# Side-chain swaps in a minibinder against a ParB/Sulfiredoxin domain protein

The target was a ParB/Sulfiredoxin domain-containing protein from Microbacteriaceae.

Target sequence: MLWHPDPAAHDYDAAASYLALTIRAKDARRIADRLRAAKSTSFKAKDILRASALPLLPRDNPDVAKQLGRIAVGEPLSPCLIVRGDLAGGRPAQIADGYHRVCASNYIDEDADIPVRIVGL

Starting binder sequence: NPPPDSPERQALRERYALGARLLFKEIDRDRKGAVTEAEFEEAMKRYGLSAEAYDILYELGLEMGLISQ

A model of the two together, with the target as the first chain:
């Protein structure tokens, strides 16, 4: 699996739009800006899904299948954008962008490190 | 499709070969060690790949013994 070194510019806009469903739009934009400035790290697909309390979407999910097709032809994937959870507060991590890429990566190799940018609320 | 011997097609083939075994393992739901042509076609249709990508992956699958006739 190949990964771009940095997320695409539009991925930060997608992350802000996702977050704006649950927090104020201004705060969602500020988090997206912090993600843009954050350094890269990595986590395993299975750990991301578990920390996010999200299911592994099926292989025939159209968006997962699209990512599997990109992997199949060696097209690089964009790194994922994550908002850190709060274990003590009972809040799961949020995959602000890249959920289908996490699922596709898990099907290919559940132990592969997925490059991410991650910040707190 | 690029010609079979073109440098462009060879470069694509080398790129696809890097992950081909893991991809075919993912398609092989019953862990038979190979996929049928029907299973391969169905998976490639879901992926929405070009005819060129289909042909290269099919060739690799046959060469690696990962597609059964």
């Amino acid at each position: 699996m190949l990964w771009h070194p940095d997320p695409a510019a539009h991925d930060y806009d997608a992350a802000a739009s996702y977050l704006a469903l649950t927090i104020r739009a201004k705060d969602a934009r500020r988090i997206a800006d912090r993600l843009r400035a954050a350094k890269s790290t990595s986590f395993k697909a299975k750990d991301i899904l578990r920390a996010s309390a999200l299911p592994l979407l099926p292989r025939d999910n159209p968006d997962v299948a699209k990512q599997l097709g990109r992997i199949a032809v060696g097209e690089p994937l964009s790194p994922c954008l994550i908002v850190r959870g709060d274990l003590a507060g009972g809040r799961p991590a949020q995959i602000a962008d890249g959920y289908h890429r996490v699922c596709a990566s898990n099907y290919i190799d559940e132990d592969a490190d997925i490059p991410v940018r991650i910040v707190g609320l | 499709n690029p010609p079979p011997d073109s440098p462009e097609r060879q470069a694509l083939r080398e790129r696809y070969a890097l992950g081909a075994r893991l991809l075919f393992k993912e398609i092989d739901r019953d862990r038979k060690g190979a996929v049928t042509e029907a299973e391969f076609e169905e998976a490639m249709k879901r992926y929405g790949l070009s005819a060129e990508a289909y042909d290269i992956l099919y060739e690799l699958g046959l060469e690696m013994g990962l597609i059964s006739q």

All structures and effects on binding described here were computed from predicted models of the complex, and none was measured.

## Step 1: Arg15Tyr + Leu49Tyr

Arg15, in the binder's first helix, hydrogen-bonded to the backbone of target Val73 and lay against Gly74. Leu49, in a binder loop, rested on target Gly69 and Val73. With tyrosine at both positions, the modelled interface deteriorated sharply, and no reliable binding arrangement emerged. The rigid rings may have fitted poorly around Val73, although the effects of the two swaps could not be separated.

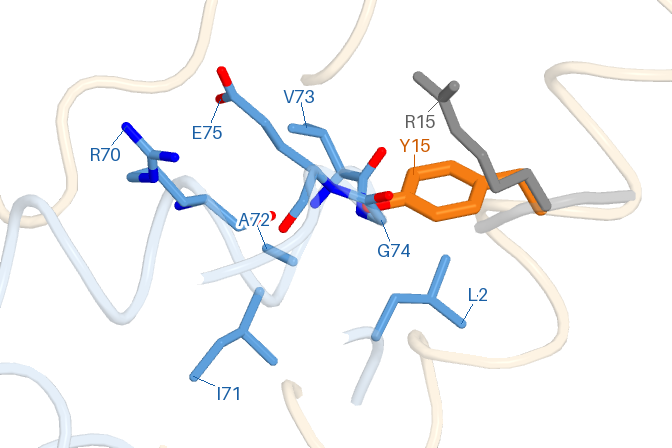
Arg15Tyr overlaid on the parent's pose near target Val73 and Gly74, with the old side chain in gray, the new one in orange and target residues in blue. Only one of the repeated predictions is pictured each time, with dashes for its possible hydrogen bonds; only those that persist from model to model count as bonds in the text.

## Step 2: Arg15Glu + Ile27Met

This step paired a charge reversal at Arg15, the partner of target Val73 and Gly74, with a swap at Ile27, a first-helix residue without lasting target contact. A large deterioration of the modelled interface followed, leaving the binder's placement uncertain. Glutamate cannot donate a hydrogen bond to a backbone carbonyl as arginine can, which offered one explanation. Methionine might also have disturbed the binder's own packing.

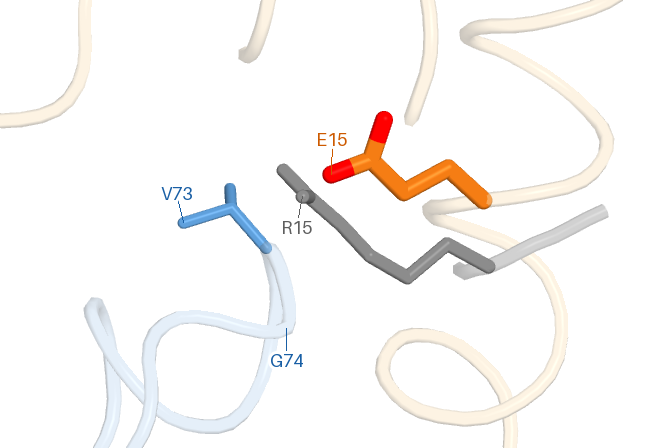
Arg15Glu beside target Val73 and Gly74.

## Step 3: Arg15Gln + Leu23Arg

Glutamine replaced Arg15 and its link to the target's Val73 backbone, while arginine replaced Leu23, which lay against target Ala72 from the first helix. The modelled interface deteriorated severely, and the complex could not be placed with confidence. Glutamine can donate hydrogen bonds but has less reach than arginine, and a charge at position 23 probably suited the nonpolar surface around Ala72 poorly.

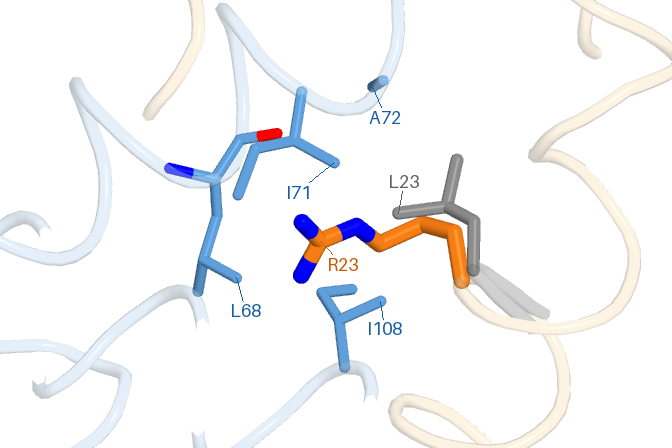
Leu23Arg overlaid on the parent's pose, with target Leu68, Ile71, Ala72 and Ile108.

## Step 4: Tyr47Lys

Tyr47, in the binder's second helix, covered target Leu68, Gly69 and Ala72. Lysine here was enough to make the modelled interface deteriorate greatly, with no dependable pose remaining. The small side chains of a glycine and an alanine leave a shallow patch on a helix, well suited to a flat ring. A flexible, charged lysine was probably unable to cover it in the same way.

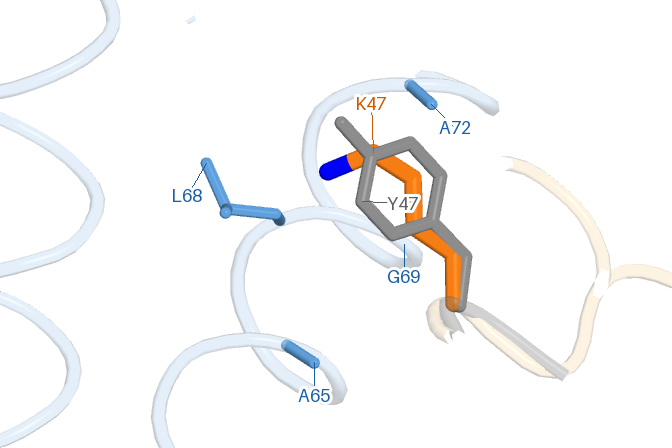
Tyr47Lys overlaid on the parent's pose, with target Ala65, Leu68, Gly69 and Ala72.

## Step 5: Arg46His + Tyr47Phe

Adjacent residues of the second helix were swapped: Arg46, which touched target Asp60, and Tyr47, which covered target Leu68, Gly69 and Ala72. The modelled interface deteriorated markedly, and the binder had no well-defined position. Histidine is shorter than arginine and mostly uncharged, so it may have been a poorer neighbour for Asp60. Phenylalanine kept the ring but lacked the hydroxyl, and either change could have contributed.

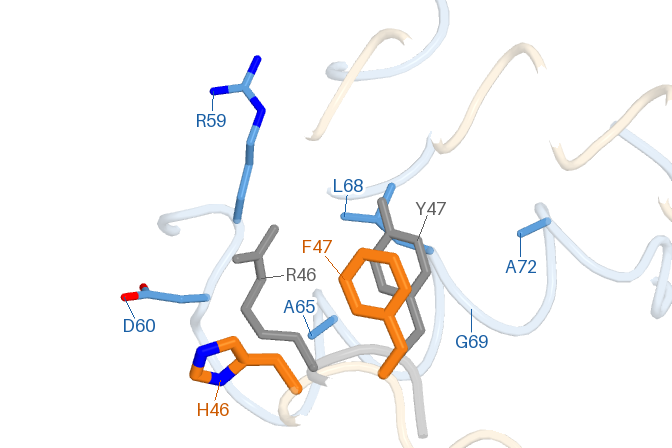
Arg46His and Tyr47Phe, with target Arg59, Asp60, Ala65, Leu68, Gly69 and Ala72.

## Step 6: Ala53Arg + Leu57Phe

In the binder's third helix, Ala53 only grazed target Val73, and Leu57 only grazed target Ala72. Enlarging both caused a steep deterioration in the modelled interface, and the prediction did not settle on a trustworthy pose. Such light contacts did not account for so large a loss. The bulkier side chains may have crowded the target or the binder's own helices.

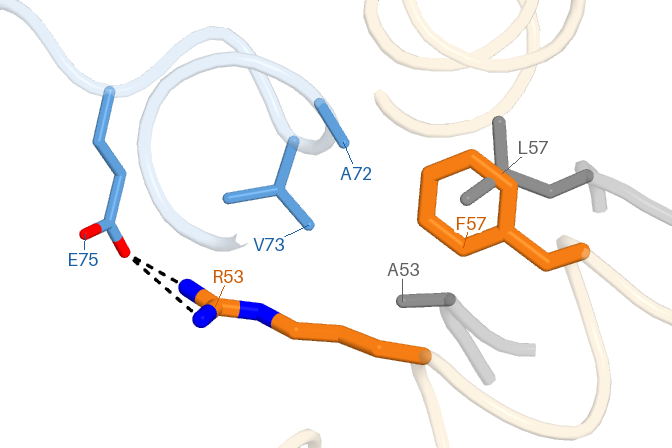
Ala53Arg and Leu57Phe near target Ala72, Val73 and Glu75.

## Step 7: Leu23Ile

Leu23, the first-helix residue resting on target Ala72, was replaced by its isomer. The modelled interface improved greatly, and this variant became the parent sequence. Ile23 kept the contact with Ala72 and also reached target Leu68 and Ile71. Isoleucine branches closer to the backbone than leucine, and that shape apparently fitted this nonpolar stretch of target helix more closely.

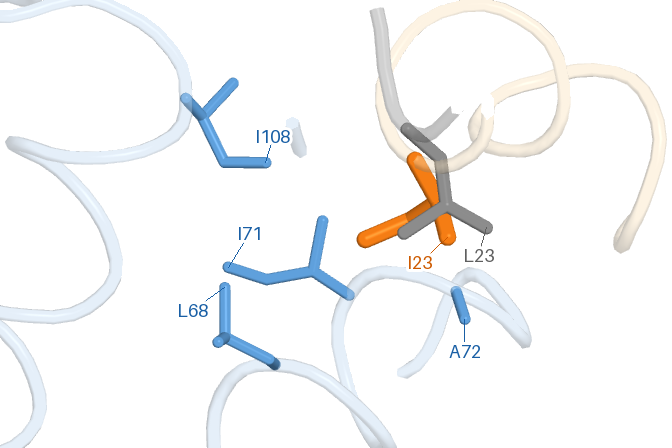
Leu23Ile among target Leu68, Ile71, Ala72 and Ile108.

## Step 8: Arg15Val + Leu22Trp

Both swaps lay in the first helix, where Arg15 bonded to the target's Val73 backbone and Leu22 leaned on target Ile108. Relative to the new parent sequence, the modelled interface deteriorated heavily. The binder adopted a different pose, with Val15 against target Ile108 and Trp22 against target Ala65, Lys66, Gly69 and Arg70. Valine's side chain cannot form a hydrogen bond and tryptophan needs much more room than leucine, so either might have disfavored the original arrangement.

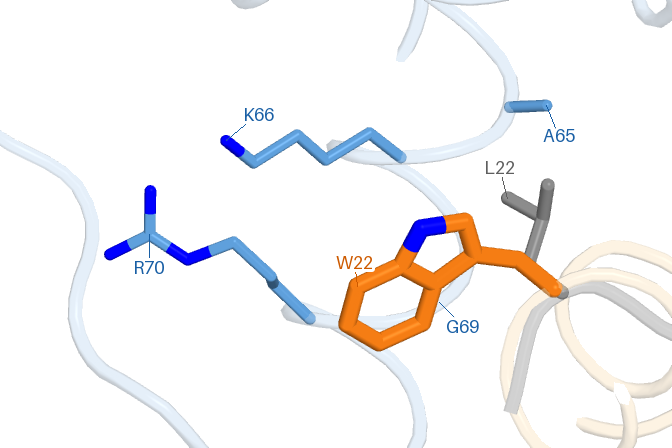
Leu22Trp with target Ala65, Lys66, Gly69 and Arg70, the parent binder overlaid on the variant's pose.

## Step 9: Gly19Asn + Glu41Arg

Gly19, in the first helix, made only glancing contact with target Ile71 and Ala72. Glu41, in the second, had no regular target partner. The modelled interface improved clearly, and both swaps joined Leu23Ile in the parent sequence. Asn19 formed a hydrogen bond to the backbone of target Ile71, whereas Arg41 remained out of steady contact. A short amide bridging the gap left by glycine was a plausible reason for the gain, but neither swap was tested alone.

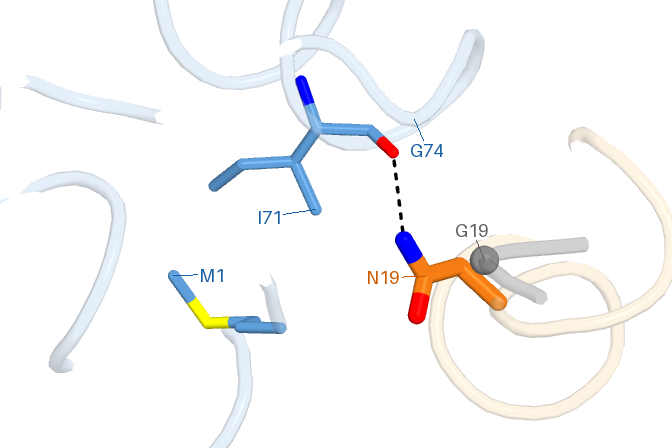
Gly19Asn with target Met1, Ile71 and Gly74.

## Step 10: Ile67Leu

Ile67 sat in a loop near the binder's C-terminus, without persistent target contact. The modelled interface was essentially unchanged by leucine, and the parent sequence was retained. Leu67 also stayed clear of the target, probably leaving the difference in branching with little to affect.

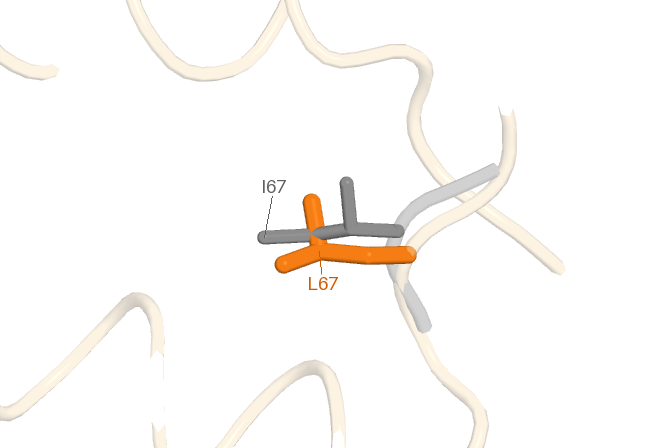
Ile67Leu, with no target residue close enough to be drawn.

## Step 11: Tyr16Asp

Tyr16, in the first helix, pressed against target Val73. Aspartate in its place produced a major deterioration of the modelled interface. Asp16 made no stable target contact, and the pose shifted. Binder Arg15 lost both its hydrogen bond to Val73 and its contact with Gly74, while binder Leu49 came away from Val73. The tyrosine ring thus appeared to hold its neighbours in place around this valine, a role that a small, charged side chain could not fill.

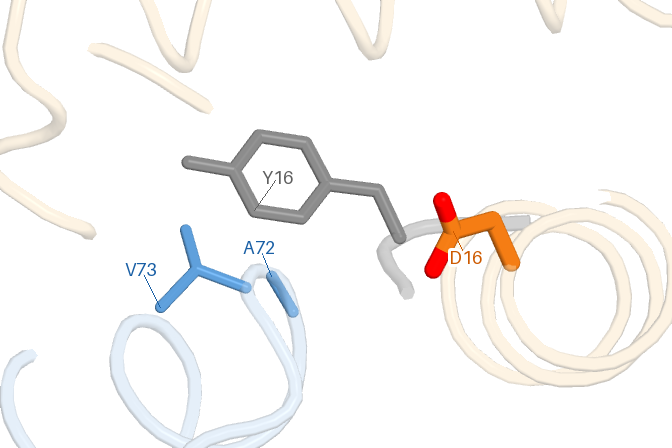
Tyr16Asp beside target Ala72 and Val73.

## Step 12: Asn19Leu + Leu22Ile

In the first helix, Asn19 bonded to the target's Ile71 backbone, and Leu22 touched target Ile108. After both were swapped, the modelled interface deteriorated drastically and no convincing pose was found. Leucine resembles asparagine in size but cannot make its side-chain hydrogen bond, which may have mattered. The altered branching at position 22 could equally have spoiled the fit against Ile108.

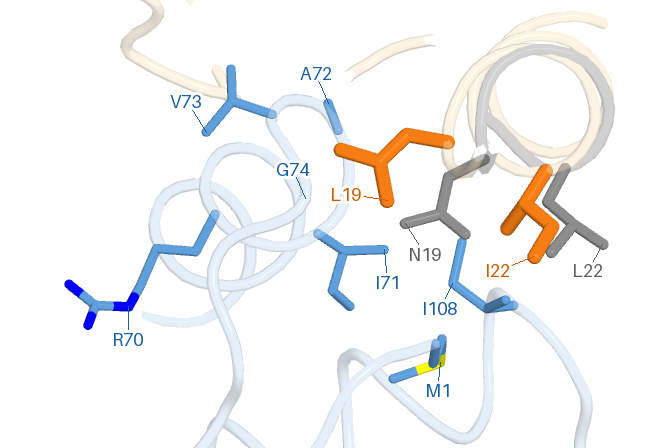
Asn19Leu and Leu22Ile overlaid on the parent's pose, with target residues including Met1, Ile71 and Ile108.

## Step 13: Leu57Asn

Leu57, which brushed target Ala72 from the third helix, was exchanged for a polar residue of similar size. The modelled interface held steady, and the swap was not adopted. Asn57 brushed Ala72 just as lightly. Elsewhere, binder Leu18 met target Leu2, Asn19 bonded to the target's Met1 backbone, and Glu26 reached target Leu68. Binder Tyr47 lost a contact it had acquired with target Ala65, and Leu49 lost target Val73. These gains and losses may have offset one another.

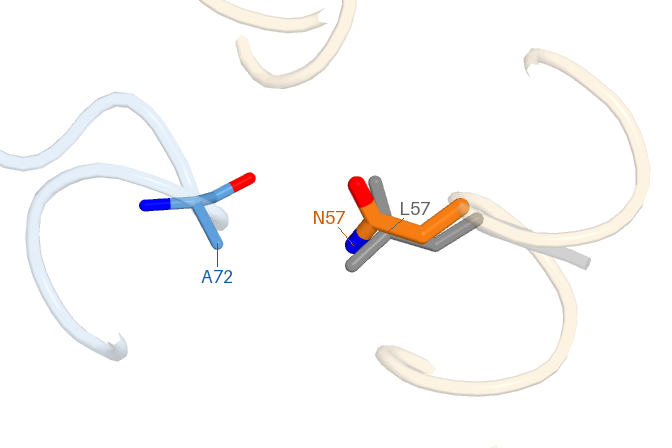
Leu57Asn near target Ala72.

## Step 14: Ala51Pro + Ser68Ala

Neither Ala51, early in the binder's third helix, nor Ser68, in its terminal loop, consistently touched the target. No appreciable change in the modelled interface resulted, so the parent sequence stood. The new residues likewise lacked target partners. Proline is often accommodated in the first turn of a helix, which may explain why it was tolerated.

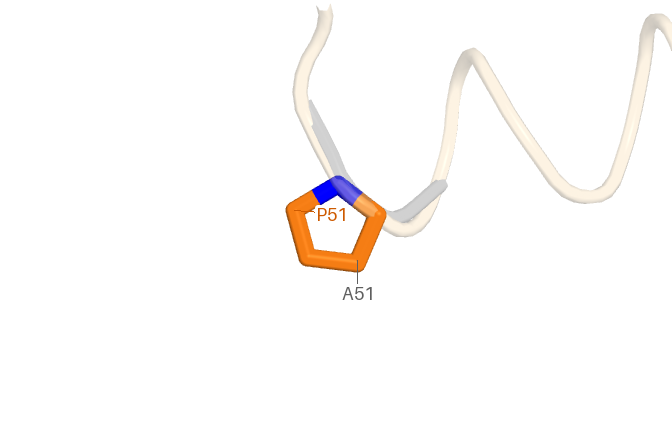
Ala51Pro, with no target residue within drawing range.

## Step 15: Ala34Val + Ile67Leu

Ala34 and Ile67 both occupied binder loops and had no sustained contact with the target. The modelled interface stayed much the same, and neither swap was carried forward. Val34 and Leu67 remained outside the contact area, where modest nonpolar changes apparently mattered little.

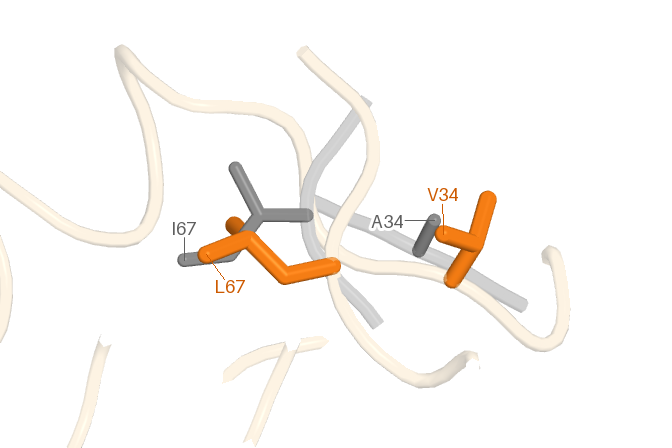
Ala34Val and Ile67Leu, with no target residue near enough to show.

## Step 16: Leu12Lys + Leu18Ile

Leu12 and Leu18 belonged to the first helix but did not steadily engage the target. Swapping them left the modelled interface about level with that of the parent sequence, which was kept. Lys12 found no partner, Ile18 grazed target Leu2, and binder Asn19 gained a hydrogen bond to the target's Met1 backbone. Chain ends are often mobile, so these contacts at the target's N-terminus may have been worth little.

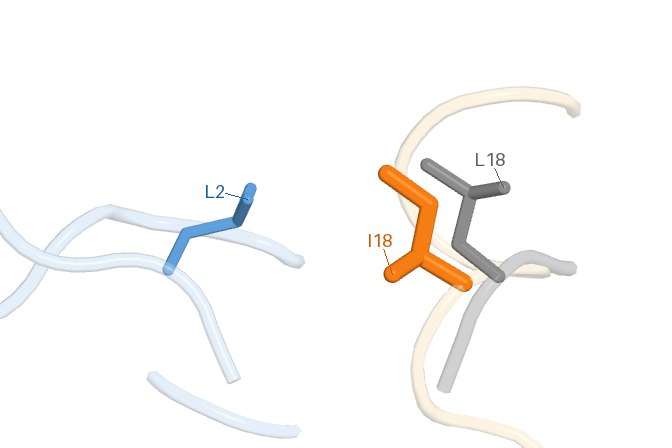
Leu18Ile near target Leu2.

## Step 17: Arg29Glu + Tyr47Phe

Arg29, in a binder loop, lay against target Arg59 despite their like charges. Tyr47 covered target Ala65, Leu68, Gly69 and Ala72. The modelled interface deteriorated, though less than in the other unfavorable steps, and the parent sequence remained in place. Glu29 still touched Arg59 but formed no salt bridge, and Phe47 kept all of tyrosine's partners. The contacts therefore did not explain the decline. Tyr47Phe had also featured in the deterioration at step 5, hinting at a role for the hydroxyl, but it was never tested alone.

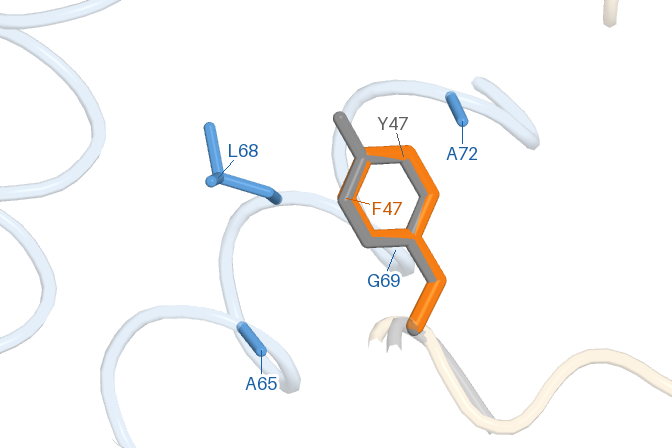
Tyr47Phe against target Ala65, Leu68, Gly69 and Ala72.

## Step 18: Glu42Ala + Ala51Pro

Glu42, in the second helix, and Ala51, in the third, both lacked steady target contacts. The modelled interface neither improved nor deteriorated noticeably, and the swaps were set aside. Ala42 and Pro51 did not engage the target. Binder Asn19 again gained a bond to the target's Met1 backbone, without evident benefit.

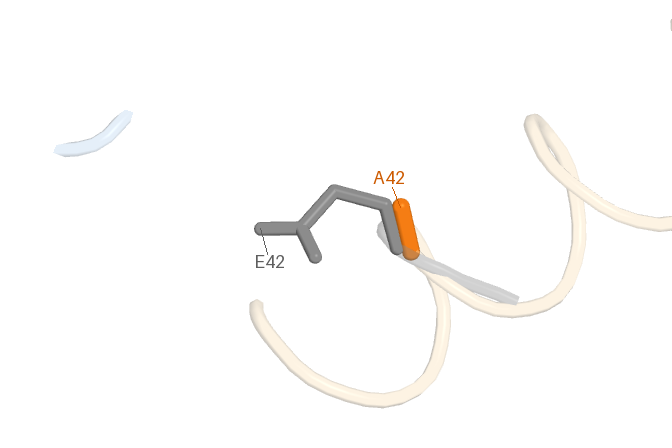
Glu42Ala, with no target residue close enough to appear.

## The resulting design

The best design was the parent sequence established at step 9, carrying Gly19Asn + Leu23Ile + Glu41Arg. Its modelled interface was confidently predicted and greatly improved over that of the starting binder.

Final binder sequence: NPPPDSPERQALRERYALNARLIFKEIDRDRKGAVTEAEFREAMKRYGLSAEAYDILYELGLEMGLISQ

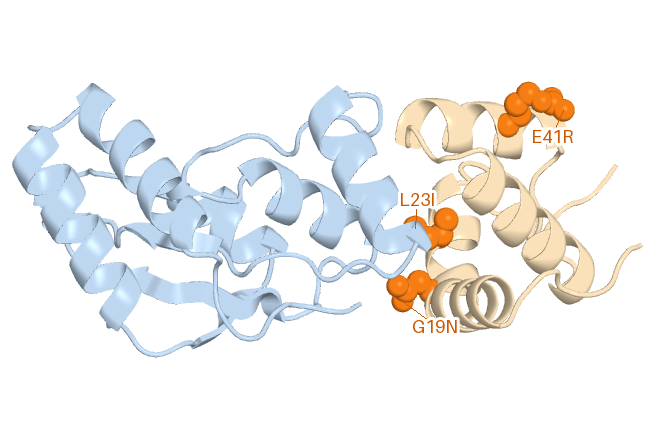
The whole final complex, with the target in pale blue, the binder in pale orange and the side chains that differ from the start as orange spheres.

## What the predictions favored against this target

The predictions favored close nonpolar coverage of the target helix from Ala65 to Val73. On the binder, this meant isoleucine at position 23 against Ile71 and Ala72, and tyrosines at position 47 over the Gly69 patch and position 16 against Val73. Single swaps supported each of these choices. Binder Leu49 added cover over Gly69 and Val73, and Leu22 met target Ile108.

At the end of that target helix, the favored design supplied hydrogen-bonding side chains for the backbone: Asn19 for Ile71 and Arg15 for Val73. Every variant lacking Arg15 fared far worse in the predictions, although each carried another swap. Binder Glu26 formed a salt bridge with target Arg59 and touched Tyr107 and Ile108, but was never varied. Binder Arg46 lay against target Asp60.

The clearest changes to avoid were the charged replacements of either tyrosine. Paired swaps also argued for caution with a charge at position 23 or added bulk at positions 22, 49, 53 and 57. Extra contacts with the target's N-terminus brought no predicted gain, nor did the swaps tried at binder positions 12, 34, 42, 51, 67 and 68, all outside the contact area.